# Mutational analysis of a nanobody designed against a Rhizobium GIY-YIG nuclease family protein

The target was a GIY-YIG nuclease family protein from Rhizobium.

Target sequence: MTDSPIPGVYSIVCKPTGDKWVGSSDDIIQALRDHFTCLADGVHVWHFQRLYDLHSPSAFECYVIAETEDEKQRLDAEQHFLDTGKFSLNIDRNARKLEPRPKGLPLHRPTNINPRKIEIA

Starting nanobody (VHH), numbered sequentially along the chain: EVQLVESGGGLVQPGGSLRLSCAASGYTLSGYYVGWYRQAPGKGREFVAAIDPRGRTEYADSVKGRFTISRDNSKNTVYLQMNSLRAEDTAVYYCAALNLRRPGLPYWGQGTQVTVSS

The two are predicted to dock like this:
Amino acid sequence: MTDSPIPGVYSIVCKPTGDKWVGSSDDIIQALRDHFTCLADGVHVWHFQRLYDLHSPSAFECYVIAETEDEKQRLDAEQHFLDTGKFSLNIDRNARKLEPRPKGLPLHRPTNINPRKIEIA
Amino acid sequence: EVQLVESGGGLVQPGGSLRLSCAASGYTLSGYYVGWYRQAPGKGREFVAAIDPRGRTEYADSVKGRFTISRDNSKNTVYLQMNSLRAEDTAVYYCAALNLRRPGLPYWGQGTQVTVSS
């Protein structure tokens, strides 16, 4: 079975509390698997890890928020959600942390927002 | 080759102090979330402290006020200063470095033993 990666923006939501994480990746499925591998090992960021330990894996739902192969669009959309949403699990609030964000440039408002729930094996 | 190496463990009396180091080679640690974890015999691994790339810190309740985590990016090293040590702090201490963009495979050290005993 061959699956193409899904590049885009994703979220992870702790349903009982509403705490959530936003990220972007050129392969959303692998990024989500990486998150849950890290949580199972007990070594994710402390707040996220504590919620995982308290509520079990089944309390978390994953969503593809937007799909795009364009890296600039993904990073801009992630930054928009970090700036405007309540993503309490994220601790790094700069999506381009390895590059300076240009001052004065408006961030692209995301398009193609059609969240869909996905399951991670 | 990419490595994390813990050092600074040892035998110390109750009330004493130790400073643990977690030094990275083969990559720059400054962009990583770095955590210290410990495992005592017969117990599961437990979170101790963490520091993010911006220097914000988190601590387990059992160590707040006694332990301080810090980073020195010029030395590619994260430190855990442990003061007022107690017998229950006896454990192997591990550091782990987590890339917040790709969190699935943290880098781990091999651990350093801390023993608090009269």
């Amino acid at each position: 079975m061959t699956d193409s990666p899904i590049p885009g923006v994703y979220s992870i939501v702790c349903k009982p509390t509403g705490d959530k994480w936003v990220g972007s990746s050129d392969d959303i499925i692998q990024a989500l698997r990486d998150h849950f591998t890290c949580l199972a090992d007990g070594v994710h960021v402390w707040h996220f890890q504590r919620l995982y330990d308290l509520h079990s894996p089944s309390a978390f739902e994953c969503y593809v928020i937007a799909e795009t192969e364009d890296e600039k669009q993904r990073l801009d959309a992630e930054q928009h959600f970090l700036d405007t949403g309540k993503f309490s699990l994220n601790i790094d609030r700069n999506a381009r942390k390895l590059e300076p964000r240009p001052k004065g440039l408006p961030l692209h408002r995301p398009t193609n927002i059609n969240p869909r729930k996905i399951e991670i094996a | 080759e990419v490595q994390l190496v813990e050092s600074g463990g040892g035998l110390v009396q109750p009330g004493g102090s130790l400073r643990l180091s977690c030094a990275a080679s083969g990559y720059t640690l400054s962009g990583y979330y770095v955590g210290w974890y410990r495992q005592a015999p017969g117990k599961g691994r437990e979170f101790v402290a963490a520091i993010d790339p911006r220097g914000r810190t988190e601590y387990a309740d059992s160590v707040k006020g006694r332990f301080t985590i810090s980073r020195d990016n010029s030395k590619n090293t994260v430190y855990l200063q442990m003061n007022s040590l107690r017998a229950e702090d006896t454990a192997v201490y591990y550091c782990a470095a987590l890339n917040l963009r790709r969190p699935g495979l943290p880098y781990w050290g091999q651990g350093t033993q801390v023993t608090v005993s009269s």

All structures and outcomes below were computed, and none rests on a binding measurement.

## 1. Asp52Glu, Arg101Leu and Pro103Gly

The Asp52Glu, Arg101Leu and Pro103Gly mutant ranked worse than the starting design, which remained the parent sequence. In CDR3, Arg101 had formed a salt bridge with target Glu78 and a hydrogen bond to Ser24. Leucine, capable of neither, only rested against target Ala95. Gly103 gave up proline's packing on target His35, Glu52 in CDR2 reached target Trp46, and the nanobody shifted. The lost polar bonds were a plausible cost, although no mutation was isolated.

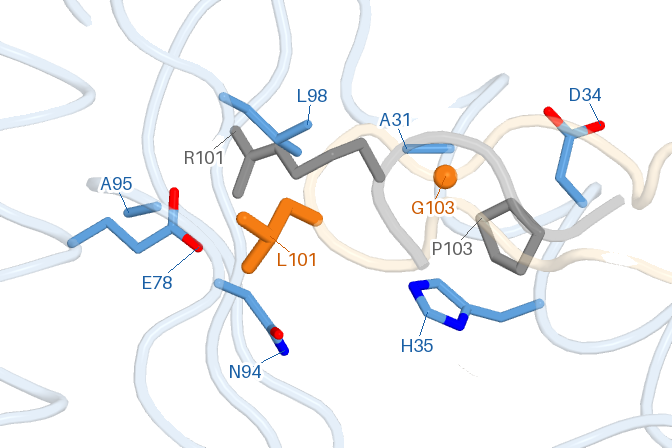
Arg101Leu and Pro103Gly near target His35, Glu78 and Ala95, with old side chains gray, new ones orange and target residues blue. Each close-up shows one of several predicted models, with close polar atoms joined by dashes; the text follows the consensus of the predictions, so the two can differ.

## 2. Tyr33Asn, Glu58Gly and Gly104Ser

Combining Tyr33Asn, Glu58Gly and Gly104Ser was predicted to be very harmful. In the parent sequence, Tyr33 of CDR1 lay against target Val45 and Ile91 and hydrogen-bonded to the Trp46 backbone, while binder Glu58 also contacted that tryptophan. The mutant could not be placed reliably on the target, perhaps because both side chains had been shortened at this hydrophobic patch.

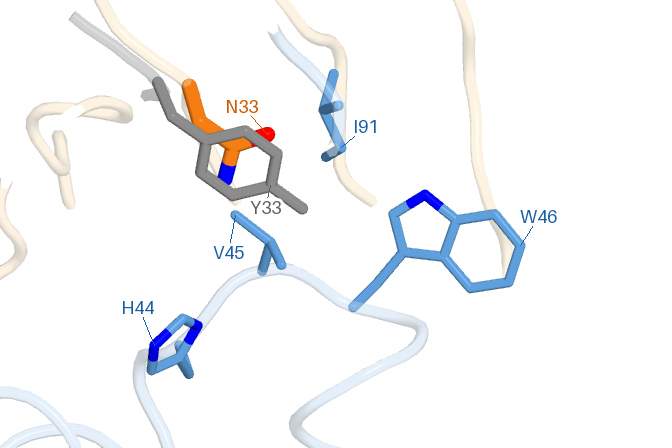
Tyr33Asn beside target Val45, Trp46 and Ile91.

## 3. Arg102Asn and Pro106Tyr

With Arg102Asn and Pro106Tyr in CDR3, the modelled interface improved, and both entered the parent sequence. Pro106 had only grazed target Val43, whereas tyrosine covered Cys38, Asp41 and Val43 and hydrogen-bonded to Asp41. That aspartate also gained a salt bridge with binder Arg45 and a hydrogen bond from binder Trp108. Since Asn102 scarcely reached the target, the tyrosine, offering both a ring and a polar tip, seemed the likelier contributor.

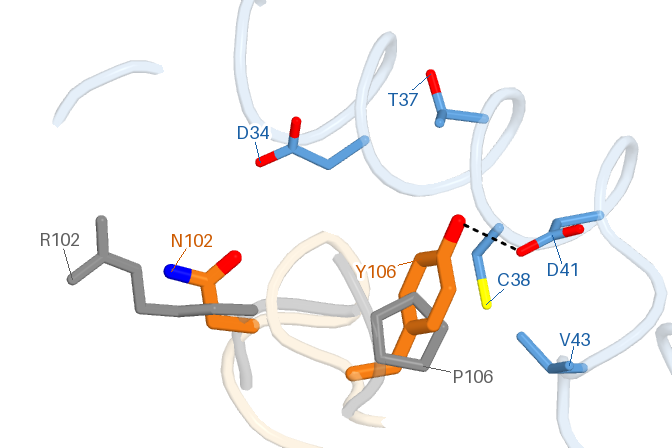
Pro106Tyr and Arg102Asn with target Asp34, Cys38, Asp41 and Val43.

## 4. Tyr33Phe, Pro103Leu and Tyr106Asn

The mutant carrying Tyr33Phe, Pro103Leu and Tyr106Asn came out far behind in the prediction and yielded no dependable complex. Phenylalanine lacks the hydroxyl with which Tyr33 presumably bonded to the backbone of target Trp46, and asparagine lacks the ring that Tyr106 laid across target Cys38 and Val43. Either loss could have mattered.

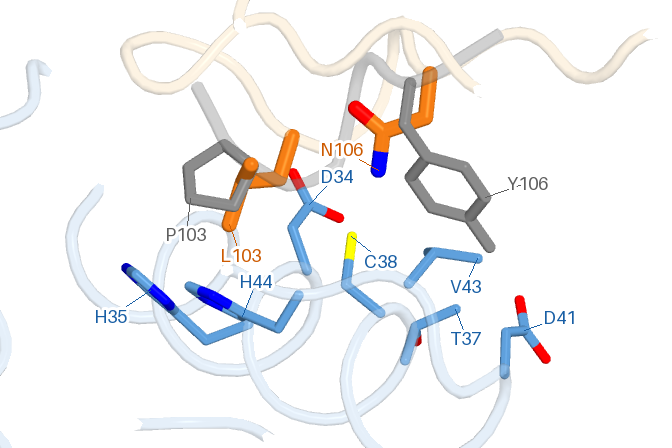
Pro103Leu and Tyr106Asn near target His35, Cys38, Asp41 and Val43.

## 5. Arg101Lys

Arg101Lys alone was predicted to be harmless but brought no gain, so it was not retained. Lysine kept the salt bridge with target Glu78 and the packing on Lys97, while losing hydrogen bonds to Ser24 and the Ala95 backbone. This suggested that the positive charge mattered more than arginine's additional hydrogen bonding.

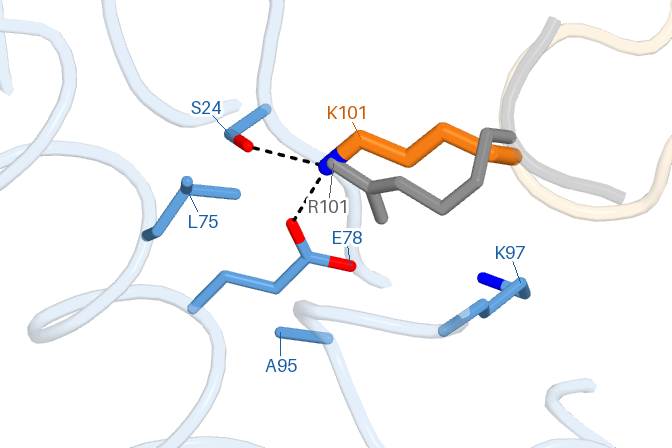
Arg101Lys among target Ser24, Glu78, Ala95 and Lys97.

## 6. Gly31Trp, Asp52Gly and Arg101Lys

Together, Gly31Trp, Asp52Gly and Arg101Lys ranked better, and all were carried forward. Gly31 in CDR1 had lacked a consistent partner, but the broad tryptophan ring reached target Leu98. Gly52 largely withdrew from target Ile91, and Lys101 engaged target Ser24 and Glu78. Because lysine alone had been neutral, the gain may have come from the new packing, from removing a charge beside a hydrophobic residue, or from both.

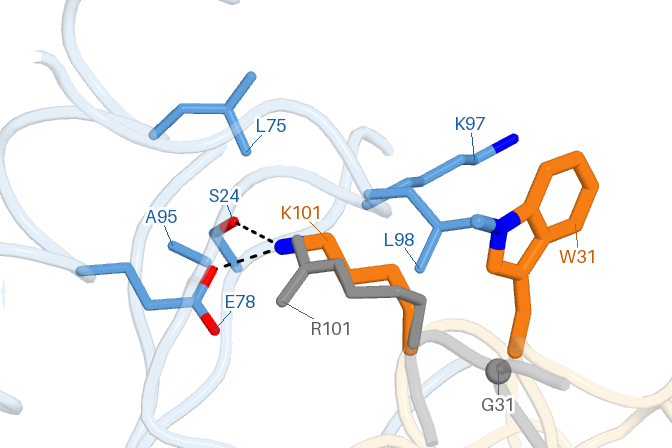
Arg101Lys and Gly31Trp with target Ser24, Glu78, Lys97 and Leu98.

## 7. Pro53Tyr, Lys101His and Pro103Tyr

The modelled interface deteriorated with Pro53Tyr, Lys101His and Pro103Tyr. Both tyrosines added packing, Tyr53 on target Asp92 and Glu99, and Tyr103 on target Trp21 and His44. However, the shorter, mostly uncharged His101 lost the bonds to target Ser24 and Glu78. Binder Arg45 also lost its salt bridge, and binder Leu100 left target Ile91. The extra aromatic surface apparently did not compensate.

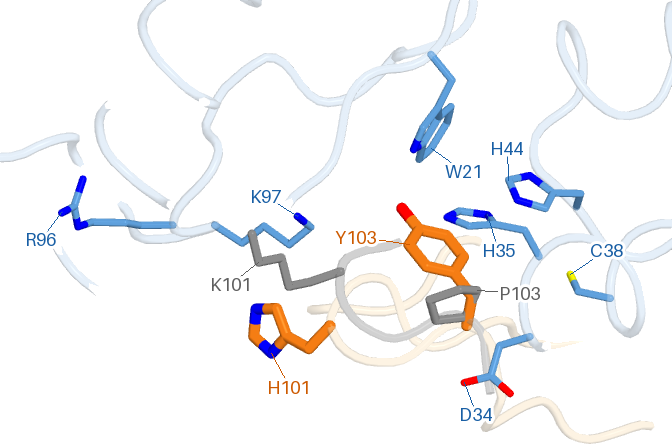
Pro103Tyr and Lys101His near target Trp21, His35, His44 and Lys97.

## 8. Tyr33Asn and Gly104Ser

Pairing Tyr33Asn with Gly104Ser gave a mutant that ranked far worse. Asn33 still touched target Val45 and Ile91 but made no hydrogen bond to the Trp46 backbone, while Ser104 settled against target Asp34. Loss of the tyrosine's ring and bond was the more evident explanation, though a cost from serine could not be excluded.

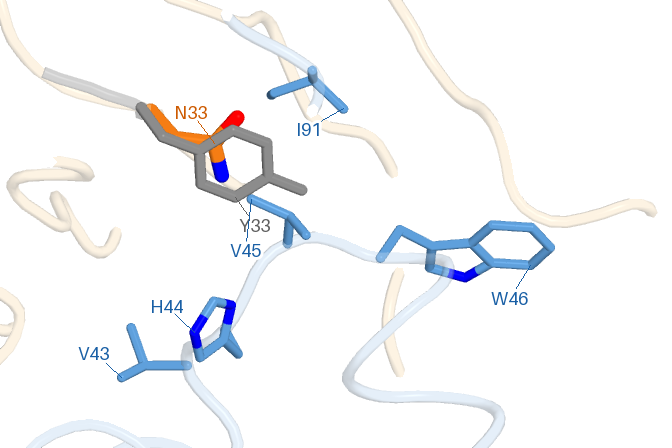
Tyr33Asn with target His44, Val45, Trp46 and Ile91.

## 9. Pro53Tyr, Arg54Tyr and Arg56Trp

The CDR2 mutations Pro53Tyr, Arg54Tyr and Arg56Trp were jointly predicted to be harmful. Trp56 gained packing on target Ile91, but Tyr53 found no stable partner, and Tyr54 only brushed target Asn94, where arginine had rested. Binder Arg45 also lost its bonds to target Asp41. The added rings thus seemed to offer little in exchange.

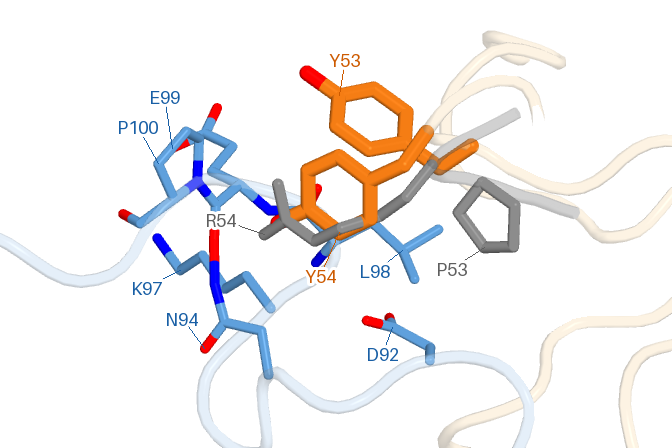
Arg54Tyr and Pro53Tyr near target Asp92, Asn94 and Lys97.

## 10. Leu100Phe

The single mutation Leu100Phe put the design far behind in the prediction. In the parent sequence, this CDR3 leucine sat against target Ile91; with phenylalanine, no trustworthy arrangement of the two proteins emerged. As both side chains are hydrophobic, the position was probably sensitive to size or shape.

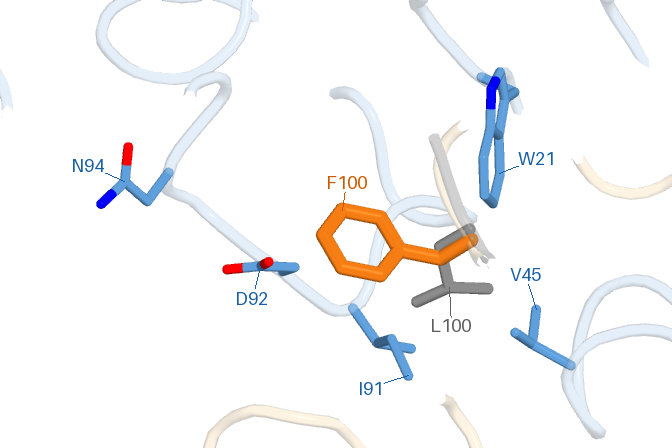
Leu100Phe among target Trp21, Val45, Ile91 and Asp92.

## 11. Tyr33His

On its own, Tyr33His ranked worse than the parent sequence. Histidine stayed on target Val45 but lost both Ile91 and the hydrogen bond to the Trp46 backbone. This isolated a contribution from Tyr33 and suggested that a smaller polar ring could not span the same patch.

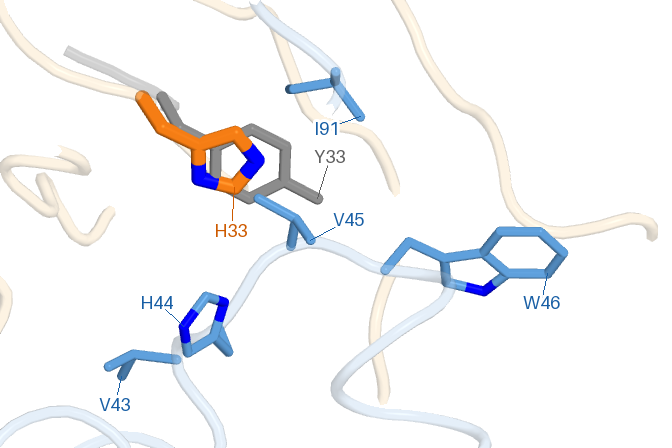
Tyr33His beside target Val45, Trp46 and Ile91.

## 12. Gly52Glu, Leu98Arg and Pro103Arg

Introducing Gly52Glu, Leu98Arg and Pro103Arg was predicted to be severely harmful, and the nanobody's placement became uncertain. Binder Leu98 had nestled against target Cys38 and His44, and binder Pro103 against target Asp34 and His35. Long, charged side chains may have been difficult to accommodate there, but their effects were not separated from that of Glu52.

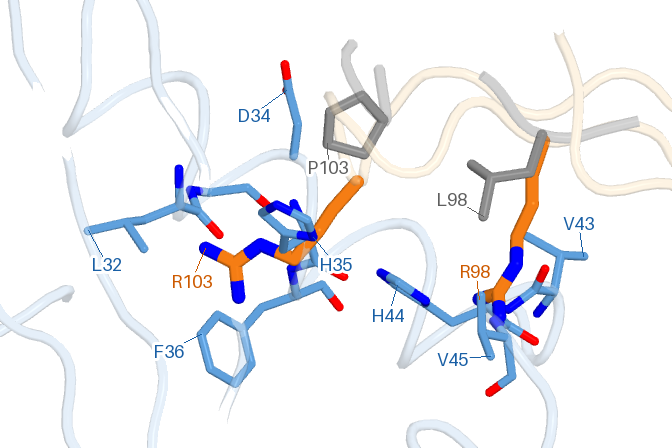
Pro103Arg and Leu98Arg, with the mutant overlaid on the parent's pose, near target Asp34, His35 and His44.

## 13. Trp31Gly and Tyr106Pro

Trp31Gly and Tyr106Pro, which restored two starting residues, made the modelled interface deteriorate sharply. Gly31 lost target Leu98, and Pro106 kept target Val43 but not Cys38 or Asp41. Binder Trp108 also lost its hydrogen bond to that aspartate. The result supported the two aromatic residues as a pair, without apportioning credit.

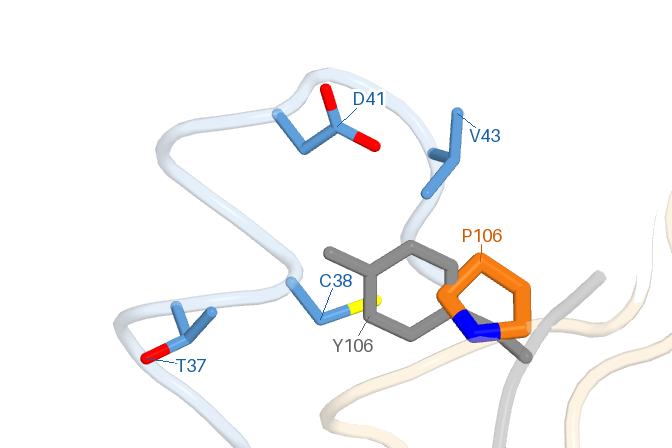
Tyr106Pro with target Cys38, Asp41 and Val43.

## 14. Leu105Asp

Leu105Asp was predicted to be helpful and joined the parent sequence. Neither residue at this CDR3 position touched the target consistently, so the contacts did not explain the gain. Aspartate may simply have suited a water-facing position better than leucine.

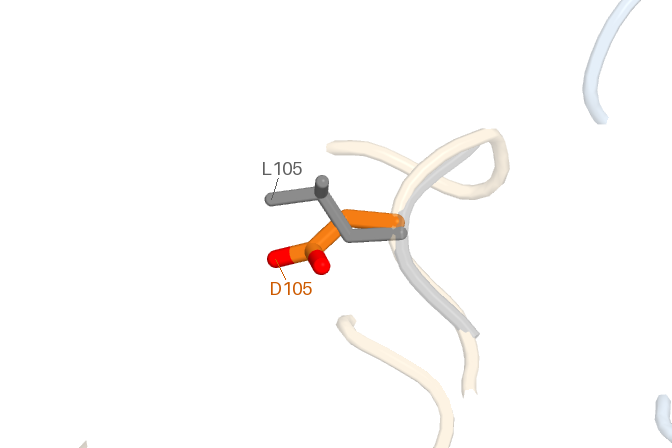
Leu105Asp, with no target residue near enough to be drawn.

## 15. Tyr33Met and Pro103His

The Tyr33Met and Pro103His mutant ranked far worse, and no credible binding geometry was found. Methionine is hydrophobic but lacks the ring and hydroxyl that Tyr33 presented to target Val45, Trp46 and Ile91. Replacing Pro103, which had rested on target Asp34 and His35, may also have altered the loop.

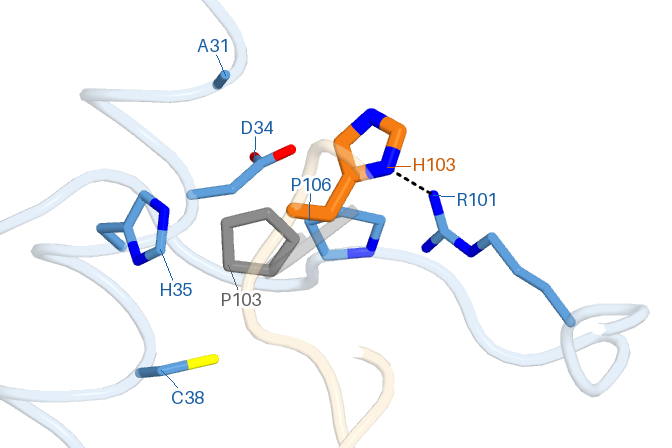
Pro103His near target Ala31, Asp34, His35 and Cys38.

## 16. Tyr33Glu, Ala96Leu and Gly104Arg

With Tyr33Glu, Ala96Leu and Gly104Arg, the design came out well behind in the prediction. Leu96 packed against target Val43, and Arg104 formed a salt bridge with target Asp34. Glu33, however, lost the backbone hydrogen bond and put a charge against target Val45 and Ile91. Binder Leu98 and Tyr106 also left target Cys38, and binder Arg56 approached the like-charged target Arg93. These costs presumably outweighed the additions.

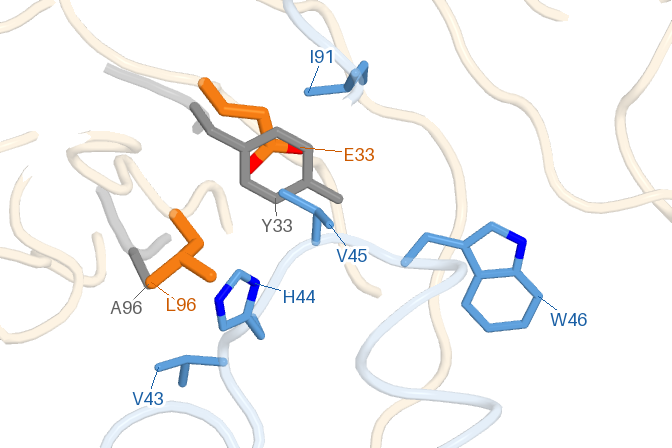
Tyr33Glu and Ala96Leu with target Val43, Val45, Trp46 and Ile91.

## 17. Trp31Asp and Pro103Leu

Trp31Asp with Pro103Leu ranked about level with the parent sequence and was not adopted. Asp31 kept contact with target Leu98 and hydrogen-bonded to its backbone, while Leu103 extended to target Cys38 and His44. Other backbone hydrogen bonds appeared, but binder Leu98 left target Cys38, and Lys101 lost its bond to target Ser24. Gains and losses may have cancelled; neither Trp31 nor Pro103 appeared indispensable.

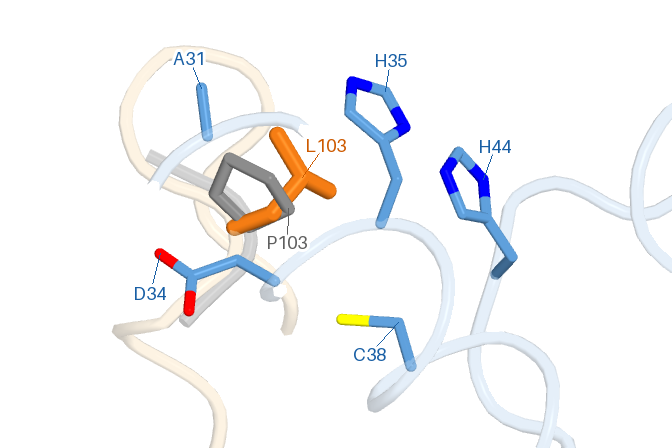
Pro103Leu beside target Asp34, His35, Cys38 and His44.

## 18. Arg56Lys, Leu98Ile and Leu100Asp

The modelled interface deteriorated greatly with Arg56Lys, Leu98Ile and Leu100Asp. The first two mutations preserved their packing. Asp100 left target Ile91 and, although it touched target Trp21 and paired with Lys97, lay near the negatively charged Asp92. Binder Lys101 and Trp108 also lost hydrogen bonds. Placing an acid at a hydrophobic contact was the most plausible cause.

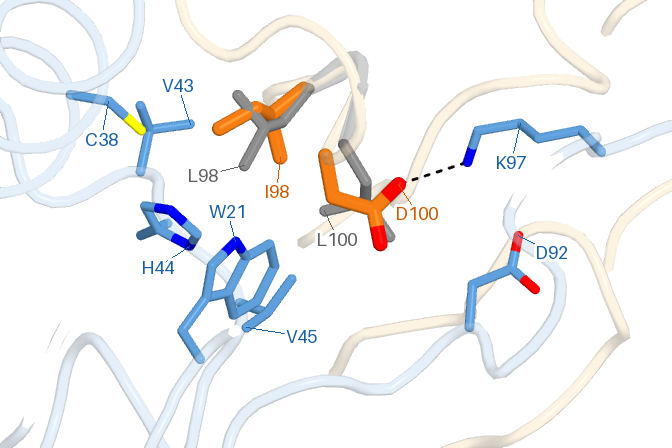
Leu100Asp and Leu98Ile near target Trp21, Cys38, His44, Asp92 and Lys97.

## 19. Tyr33Phe, Leu100Met and Pro103Ala

The combination of Tyr33Phe, Leu100Met and Pro103Ala was predicted to be strongly harmful. Each new residue retained its predecessor's packing, and Met100 additionally reached target Val45 and Asp92. The visible loss was the hydrogen bond from position 33 to the backbone of target Trp46. This pointed to the tyrosine hydroxyl, although greater flexibility at positions 100 and 103 could also have contributed.

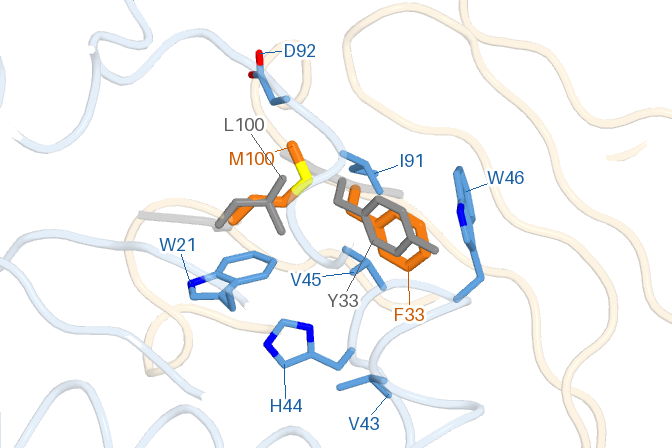
Tyr33Phe and Leu100Met with target Val45, Trp46, Ile91 and Asp92.

## Resulting design and target preferences

The best design was mutant 14, which carried Gly31Trp, Asp52Gly, Arg101Lys, Arg102Asn, Leu105Asp and Pro106Tyr. It ranked far better than the starting nanobody, and its interface was predicted with confidence.

Final sequence: EVQLVESGGGLVQPGGSLRLSCAASGYTLSWYYVGWYRQAPGKGREFVAAIGPRGRTEYADSVKGRFTISRDNSKNTVYLQMNSLRAEDTAVYYCAALNLKNPGDYYWGQGTQVTVSS

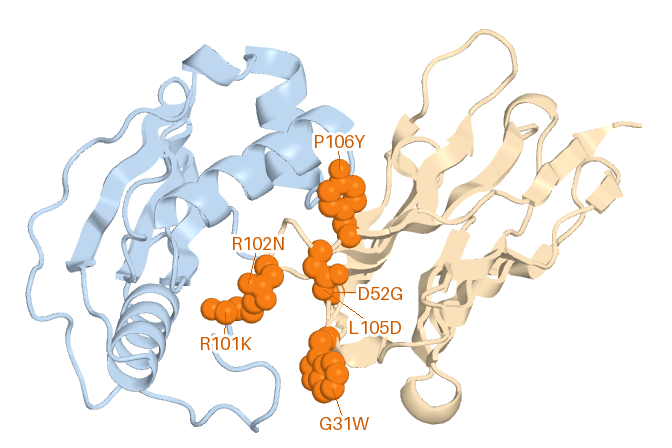
The final complex, with the target pale blue, the binder pale orange and side chains that differ from the start as orange spheres.

At the hydrophobic patch around target Val45 and Ile91, the predictions favored tyrosine at binder position 33, which combined packing with a hydrogen bond to the target backbone, and leucine at 100. Every mutant that replaced either fell behind. They also favored lysine or arginine at 101, facing target Glu78, and designs with tyrosine at 106, covering target Cys38, Asp41 and Val43. Binder Leu98 and the framework residues Phe47 and Trp108 supplied further nonpolar packing, though their roles were not isolated.

Other binder positions allowed more freedom. Aspartate at 31 with leucine at 103 served about as well as tryptophan with proline, and aspartate was preferred to leucine at 105. The predictions argued against a bulky ring or an acid at 100, loss of positive charge at 101, and crowding CDR2 with aromatic residues. Added contacts did not rescue any mutant that gave up the hydrogen bond to target Trp46 or the salt bridge with target Glu78.